# Editing a nanobody against a YgiT-type zinc finger protein

The target is a YgiT-type zinc finger domain-containing protein from Lentisphaerota, or possibly one domain of it.

Target sequence: MICDNCGKNRAFKRKMTHSYGKGKNLVLIENIPVIDCPDCGEQVLTSDTLKEIENIRKGGDKQLKQRFIPVAQFA

Starting nanobody, numbered sequentially along the chain: QVQLVESGGGLVQAGGSLRLSCAASGSNLSKSRMGWYRQAPGKQRELVAAIVFRILKSYADSVKGRFTLSRDNAKNTVYLQMNSLKPEDTAVYYCNVSEDGDYWGQGTQVTVSS

Predicted structure:
């Protein structure tokens, strides 16, 4: 697909996982749609995707799927 | 304490370019959610460009292809390169950093004449 930044037709869609928060407040967001351009290196979210992410960060009552994650800590 | 200083604003003719800078102290911009916002007189402040999750960028539809956001981690500074400027880009531009709270700079005026 055409890259909005460099104009070359090598951009592609992929999905990424990112997190925010720490410790007990860690939140994972999986399957984030990202447009990746290998020629200019831009990794871009649509404005709609950003709005969804910001709503997740701000929505205190939104129920999220829970998973248990093993944690290793240095003393 | 987080302090943000915007610079690089000014008067430019339509079709011209400007580069805005946001220098930070008290925060490591490479680890923060940051954004450029703008506010024209009588209008609400709107998001122009943002970096989230350290590397992912997002642009308002009105500036896609014309504005480019970049970061210099050694200088703890983010830049907004604004090309092909239009009169409707006229606004005060603010740098924002989100960590435990929202921090804003004082703003820099961009004026694009016809």

Every structure and change in binding here comes from prediction, not measurement.

## CDR2 and CDR3 against the target's helices

The first mutant changes S to Y at position 58 of the binder, where serine touches target L45 and L50 and hydrogen-bonds to the L45 backbone. What does this do to binding?

Predicted binding improves, and the mutant becomes the parent sequence, the best design so far and the base for further edits. Tyrosine gives up the hydrogen bond but lies against target T46, S47 and L50. Its broad ring probably covers this patch better.

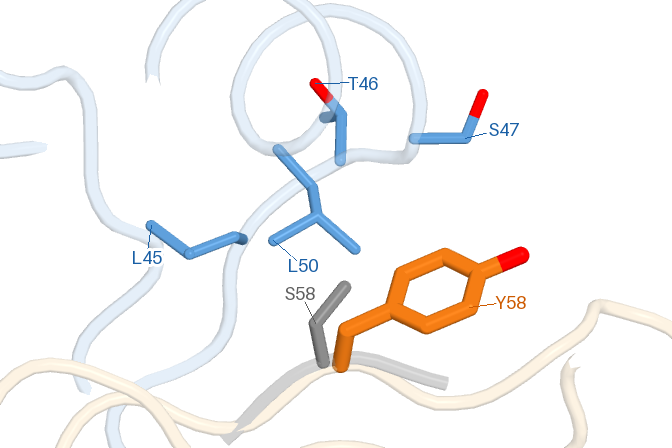
S to Y at position 58 beside target L45, T46, S47 and L50, with the old side chain gray, the new one orange and target residues blue. Throughout, dashed lines are the polar contacts of just the one model drawn; the description keeps to bonds found in a majority of the models.

Next comes S to I at position 98, a CDR3 serine that grazes target R57. Would swapping the parent sequence for this mutant help?

The prediction is a sideways move, so serine stays. Isoleucine finds no lasting contact and apparently adds nothing.

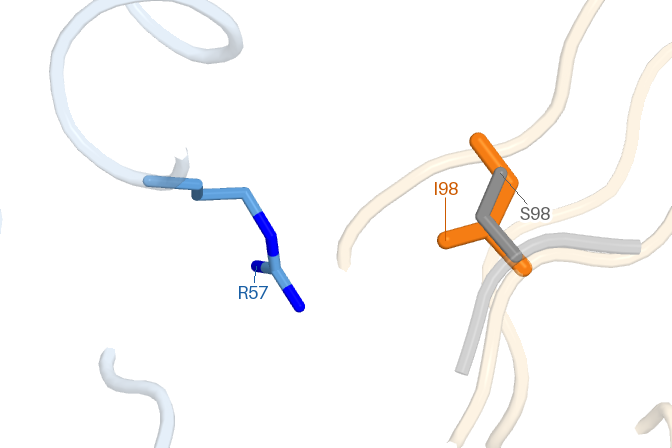
S to I at position 98, near target R57.

## CDR2 against the target's strands

This mutant pairs I to L at position 55 with L to F at position 56. Binder I55 brushes target H18 and Q43, while L56 rests on target H18, V34, Q43 and L45. Is binding weaker or stronger?

It is predicted to be stronger, and both edits join the parent sequence. L55 remains peripheral, but F56 keeps leucine's partners and reaches target M16 and I32. Binder K31 and S98 also gain backbone hydrogen bonds with target R57. Fuller coverage of the hydrophobic strands is a plausible cause, though neither edit is tested alone.

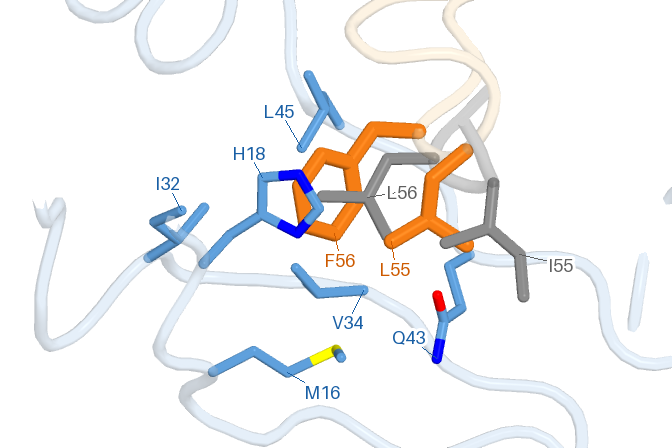
L to F at position 56 and I to L at position 55, with target M16, H18, I32, V34, Q43 and L45.

Now take F to M at position 53, Y to R at position 58 and Y to N at position 59. F53 sits among target H18, Y20, I29, I53 and R57, Y58 covers target T46, S47 and L50, and Y59 hydrogen-bonds to target E42. Is this a step backward?

Yes, predicted binding is far worse. No reliable bound arrangement emerges, so new contacts cannot be read. Removing three aromatic rings together may cost too much packing.

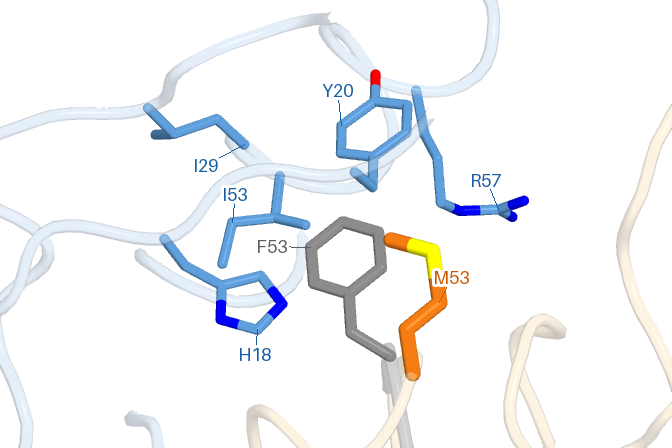
F to M at position 53, overlaid on the parent's pose beside target H18, Y20, I29, I53 and R57.

## The charged helix and the hydrophobic face

Binder R33, in CDR1, leans on target E54 and forms a salt bridge with it. How does binding shift, if at all, with R to G at position 33?

It shifts downward in the model. Glycine makes no stable contact, and the backbone hydrogen bonds linking binder K31 and S98 to target R57 disappear. The position seems to need a side chain that reaches the helix, and glycine may also loosen the loop.

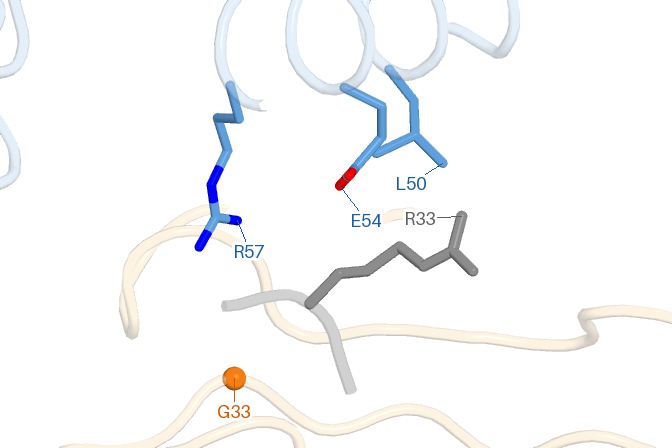
R to G at position 33, with target L50, E54 and R57.

Another mutant combines L to I at position 55, S to T at position 98 and D to G at position 102. L55 skims target H18 and Q43, S98 hydrogen-bonds to target R57 and K58, and D102 forms a salt bridge with that K58. Does affinity improve?

No, computed affinity drops. I55 settles against target H18, but neither T98 nor G102 holds on to the target. Losing these polar CDR3 contacts is a likely cost.

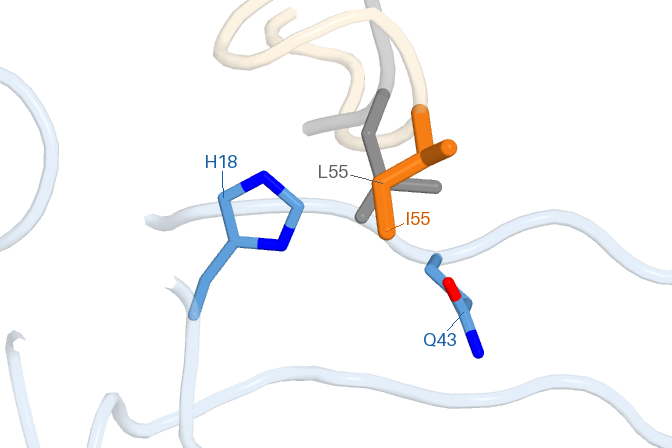
L to I at position 55, with target H18 and Q43.

Consider F to Y at position 53 with K to Y at position 57. F53 occupies the site around target Y20, I29 and I53. Binder K57 makes a salt bridge with target E42 and pairs its backbone with target Q43 and L45. What happens to binding?

It is predicted to be severely impaired, and the complex cannot be placed with confidence. A hydroxyl may be unwelcome in that largely hydrophobic site, or the lost charge pair may matter.

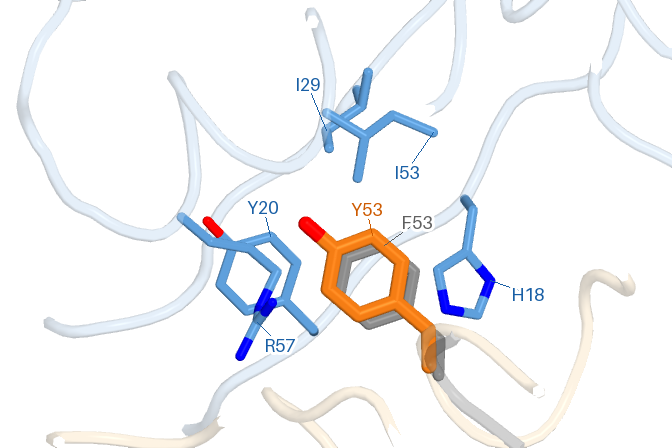
F to Y at position 53, with target H18, Y20, I29, I53 and R57.

Here the edits are L to M at position 55, F to L at position 56 and Y to F at position 58. L55 lightly meets target H18 and Q43, F56 spans the target strands, and Y58 covers target T46, S47 and L50. Would this mutant make a better parent sequence?

No, it is a predicted setback. F58 keeps tyrosine's partners and M55 stays marginal, but L56 loses target M16, H18 and I32, while binder F53 loses target I29 and R57. That makes position 56 the leading suspect.

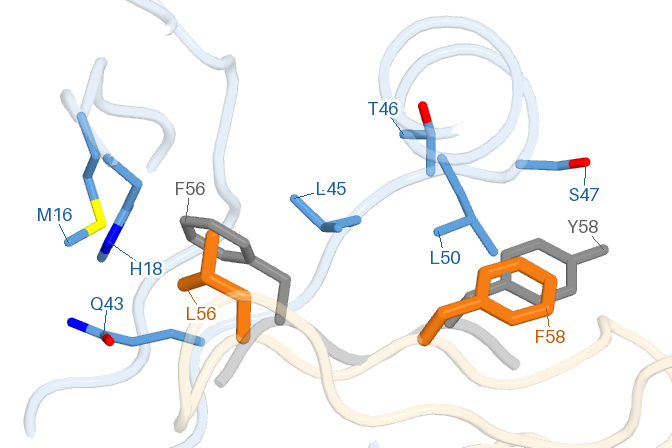
F to L at position 56 and Y to F at position 58, with target M16, H18, L45, S47 and L50.

The next pair is F to H at position 53, whose ring meets target H18, Y20, I29, I53 and R57, and S to G at position 98, which hydrogen-bonds to target R57 and K58. Weaker binding, or stronger?

Far weaker, by prediction, with no dependable model of the complex. Histidine may be too polar for the site, and glycine removes a hydrogen-bonding hydroxyl, but their effects cannot be separated.

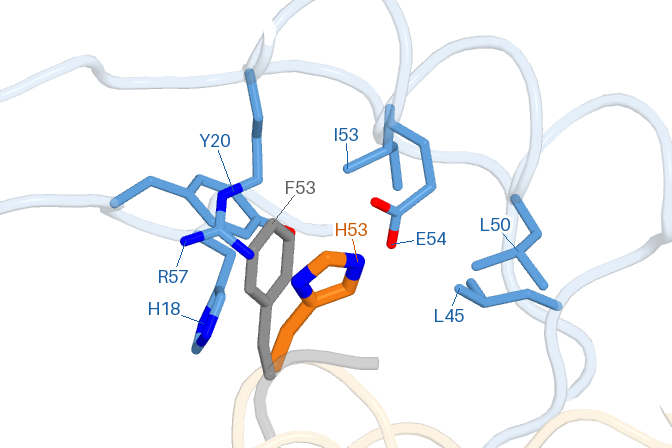
F to H at position 53, with target H18, Y20, I53 and R57 among its surroundings.

This mutant carries R to K at position 33, V to I at position 52 and S to V at position 98. R33 pairs with target E54, V52 grazes target L45, L50, I53 and E54, and S98 bonds to target R57 and K58. Does the binder lose ground?

Yes, modelled binding worsens. K33 preserves the salt bridge and I52 meets target L50, but V98 only brushes target R57, and binder D102 loses its bridge to target K58. A looser CDR3 may be responsible.

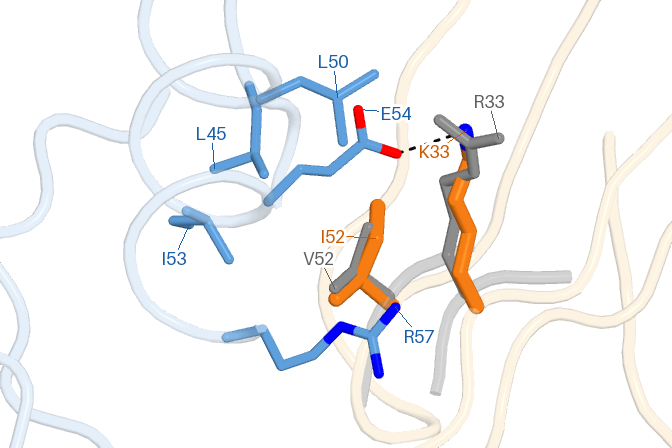
R to K at position 33 and V to I at position 52, with target L45, L50, I53, E54 and R57.

Now come K to D at position 31, R to G at position 54 and S to Y at position 98. K31 touches target Y20 and has a backbone hydrogen bond with target R57, binder R54 has no regular partner, and S98 bonds to target R57 and K58. Which way, if any, does binding move?

It moves upward in the prediction, and all three edits enter the parent sequence. D31 keeps lysine's contacts and adds a hydrogen bond to the backbone of target G21. Y98 lies against target R57 and K58, G54 stays unengaged, and binder V52 settles on target L45. An aromatic ring suits long basic side chains, and a less positive binder may too, though the credit cannot be divided.

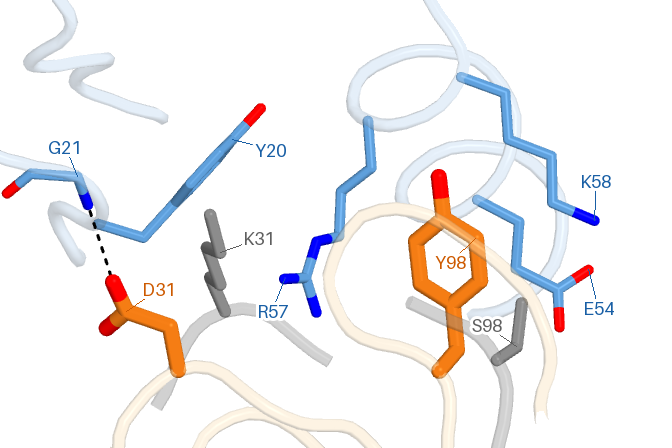
S to Y at position 98 and K to D at position 31, with target Y20, G21, E54, R57 and K58.

## The CDR2 aromatics and neighboring loops

Take F to L at position 56, Y to S at position 58 and E to D at position 99. F56 covers the target strands, Y58 rests on target T46, S47 and L50, and E99 has a backbone hydrogen bond with target R57. Is affinity any better?

No, predicted affinity falls sharply. L56 loses target M16, H18 and I32, S58 returns to its bond with the target L45 backbone, and D99 has no persistent contact. Shrinking both rings probably removes too much buried surface.

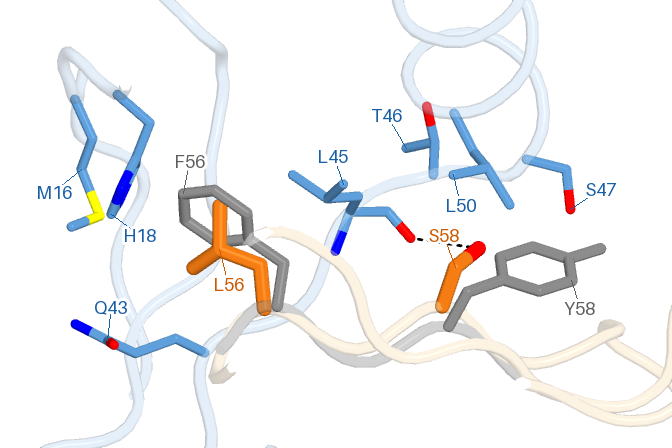
F to L at position 56 and Y to S at position 58, with target M16, H18, L45, S47 and L50.

Next, R to L at position 33 accompanies F to L at position 56. R33 pairs with target E54, and F56 touches target M16, H18, I32, V34, Q43 and L45. How does binding fare?

It is impaired in the model. L33 lies against target E54 and R57 without a salt bridge, L56 loses target H18 and I32, and binder F53 slips from target I29 and R57. Thinner CDR2 packing is a plausible cause.

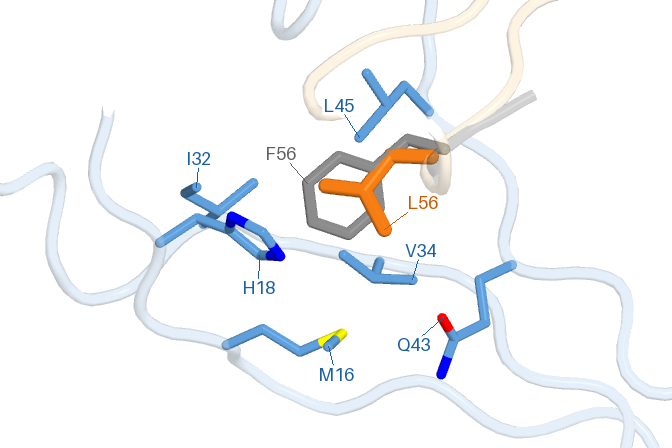
F to L at position 56, with target M16, H18, I32, V34, Q43 and L45.

A related mutant repeats R to L at position 33, beside target E54, and F to L at position 56, on the strands. It adds D to R at position 100, which has no stable target contact. Would it be an upgrade on the parent sequence?

No, it is another computed setback. R100 finds no partner, L33 again meets target E54 and R57, and L56 misses target M16, H18 and I32. The added charge apparently cannot replace that packing.

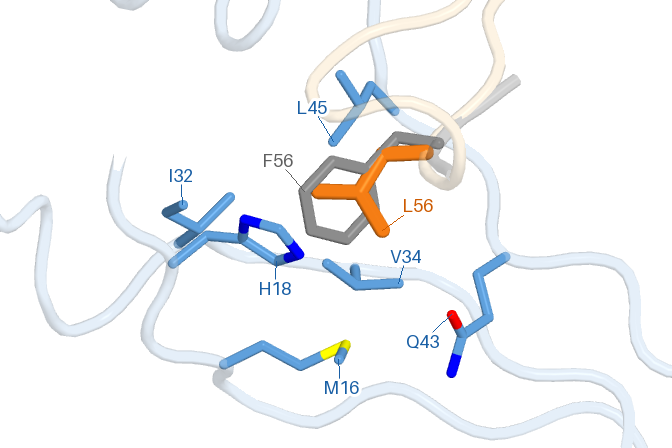
F to L at position 56, facing target M16, H18, I32, V34, Q43 and L45.

Binder S32 grazes target R57, and V52 rests on target L45. Do S to E at position 32 and V to I at position 52 weaken binding or strengthen it?

They are expected to weaken it. E32 gains a salt bridge with target R57 and I52 moves to target L50. However, binder D31 loses target Y20, G21 and R57, and binder R33 ends up near the like charge of that R57. The new bridge seems not to repay the disturbance to CDR1.

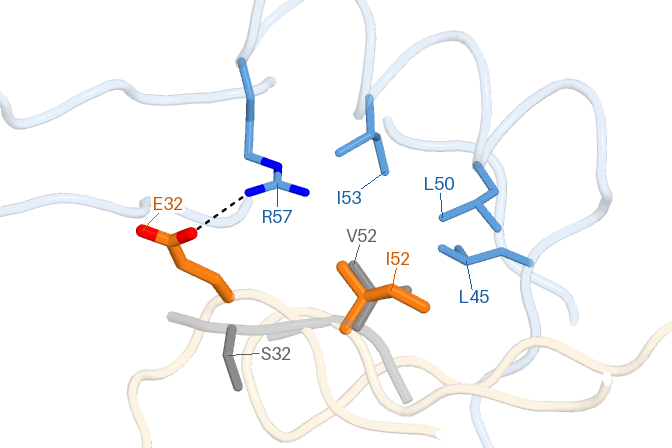
V to I at position 52 and S to E at position 32, with target L45, L50, I53 and R57.

This mutant has R to F at position 33, F to I at position 56 and Y to M at position 98. The old residues contact target E54, the target strands, and target R57 and K58, respectively. Is it a step backward?

Yes, a large one in predicted binding. F33 reaches target Y20, I53 and R57, while binder D31 loses its contacts. I56 gains target V44 but gives up M16, H18 and I32, and M98 holds target R57 but not K58. Losses across all three loops probably add up.

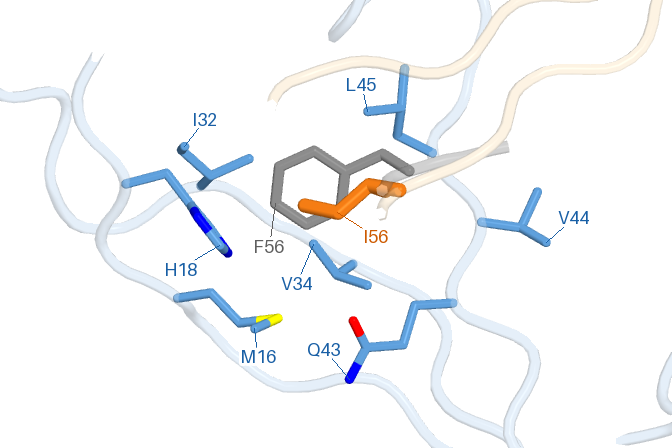
F to I at position 56, with target M16, H18, I32, V34, V44 and L45.

Now F to L at position 56 and Y to S at position 58 appear with E99 intact. The old rings cover the target strands and target T46, S47 and L50. Does binding shift?

It shifts far downward in the prediction. L56 keeps only target V34, Q43 and L45, S58 contacts target L45 and L50, and binder F53 loses target I29 and R57. These two reversions suffice for a large loss without any edit at position 99.

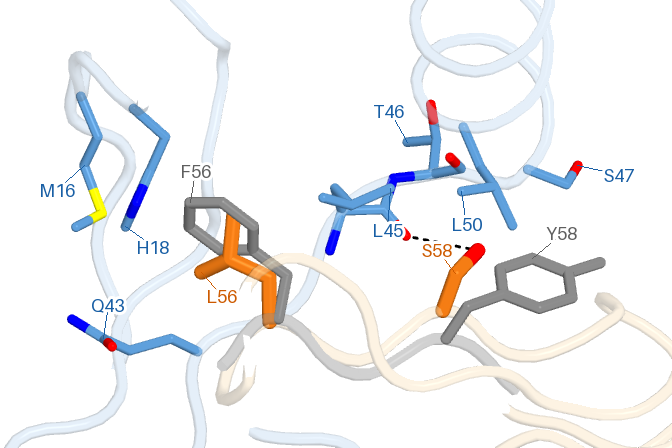
F to L at position 56 and Y to S at position 58, beside target M16, H18, L45, S47 and L50.

Another pair is R to F at position 33, the partner of target E54, and Y to N at position 58, which lies over target T46, S47 and L50. Does it raise affinity?

No, modelled affinity drops. F33 meets target I53, E54 and R57, while binder D31 loses target Y20 and G21. N58 touches target L50 and hydrogen-bonds to target S47 and the L45 backbone. Those bonds may not replace a ring, and F33 may unsettle CDR1.

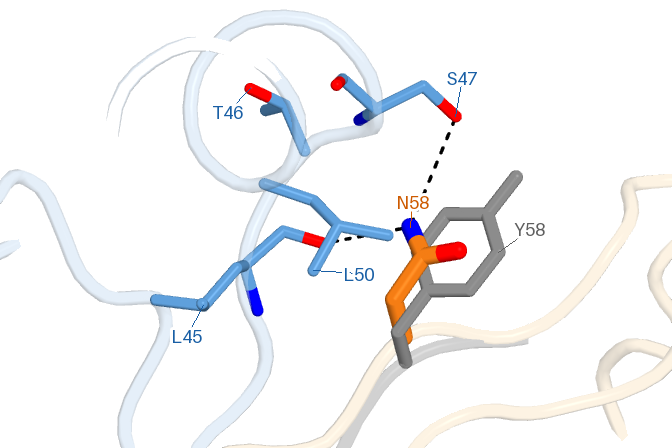
Y to N at position 58, with target L45, T46, S47 and L50.

At the same sites come R to L at position 33 and Y to W at position 58, again replacing the partners of target E54 and of target T46, S47 and L50. What is the effect on binding?

Predicted binding improves, and both edits are kept. L33 lies along target E54, R57 and K58. W58 rests on target S47 and L50 and hydrogen-bonds to that serine, while binder Y59 bonds to target E42. Tryptophan plausibly combines broad packing with a polar contact, and leucine may suit the carbon stems of the charged side chains, but neither edit is isolated.

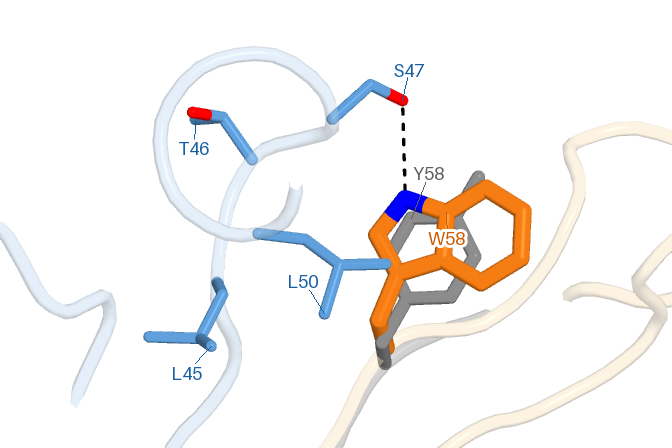
Y to W at position 58, with target L45, T46, S47 and L50.

## The interface as a whole

That mutant is the best overall, with a confidently modelled interface and far better predicted binding than the start. It carries D31, L33, G54, L55, F56, W58 and Y98.

Final sequence: QVQLVESGGGLVQAGGSLRLSCAASGSNLSDSLMGWYRQAPGKQRELVAAIVFGLFKWYADSVKGRFTLSRDNAKNTVYLQMNSLKPEDTAVYYCNVYEDGDYWGQGTQVTVSS

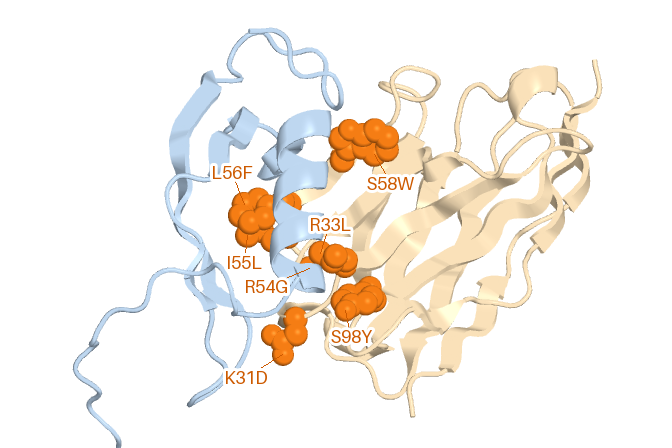
The final complex, with the target pale blue, the binder pale orange and side chains that differ from the start as orange spheres.

The predictions favor an aromatic CDR2: F53 among target H18, Y20, I29 and I53, F56 reaching across the strands to target M16 and I32, and tyrosine or tryptophan at position 58 over target S47 and L50. Beside them, binder K57 pairs its backbone with a target strand and joins Y59 in holding target E42.

Along the target's E54, R57 and K58, they favor arginine at binder position 33, or leucine when paired with W58, and tyrosine at 98. In the best design, binder D31 and E99 also make backbone hydrogen bonds with target R57, and D31 bonds to target G21.

They disfavor glycine at 33, aliphatic residues at 56, small polar residues at 58 and edits that dislodge D31. Every mutant replacing F53 is predicted to bind far worse, though always with other edits present, so keeping that phenylalanine is the cautious choice.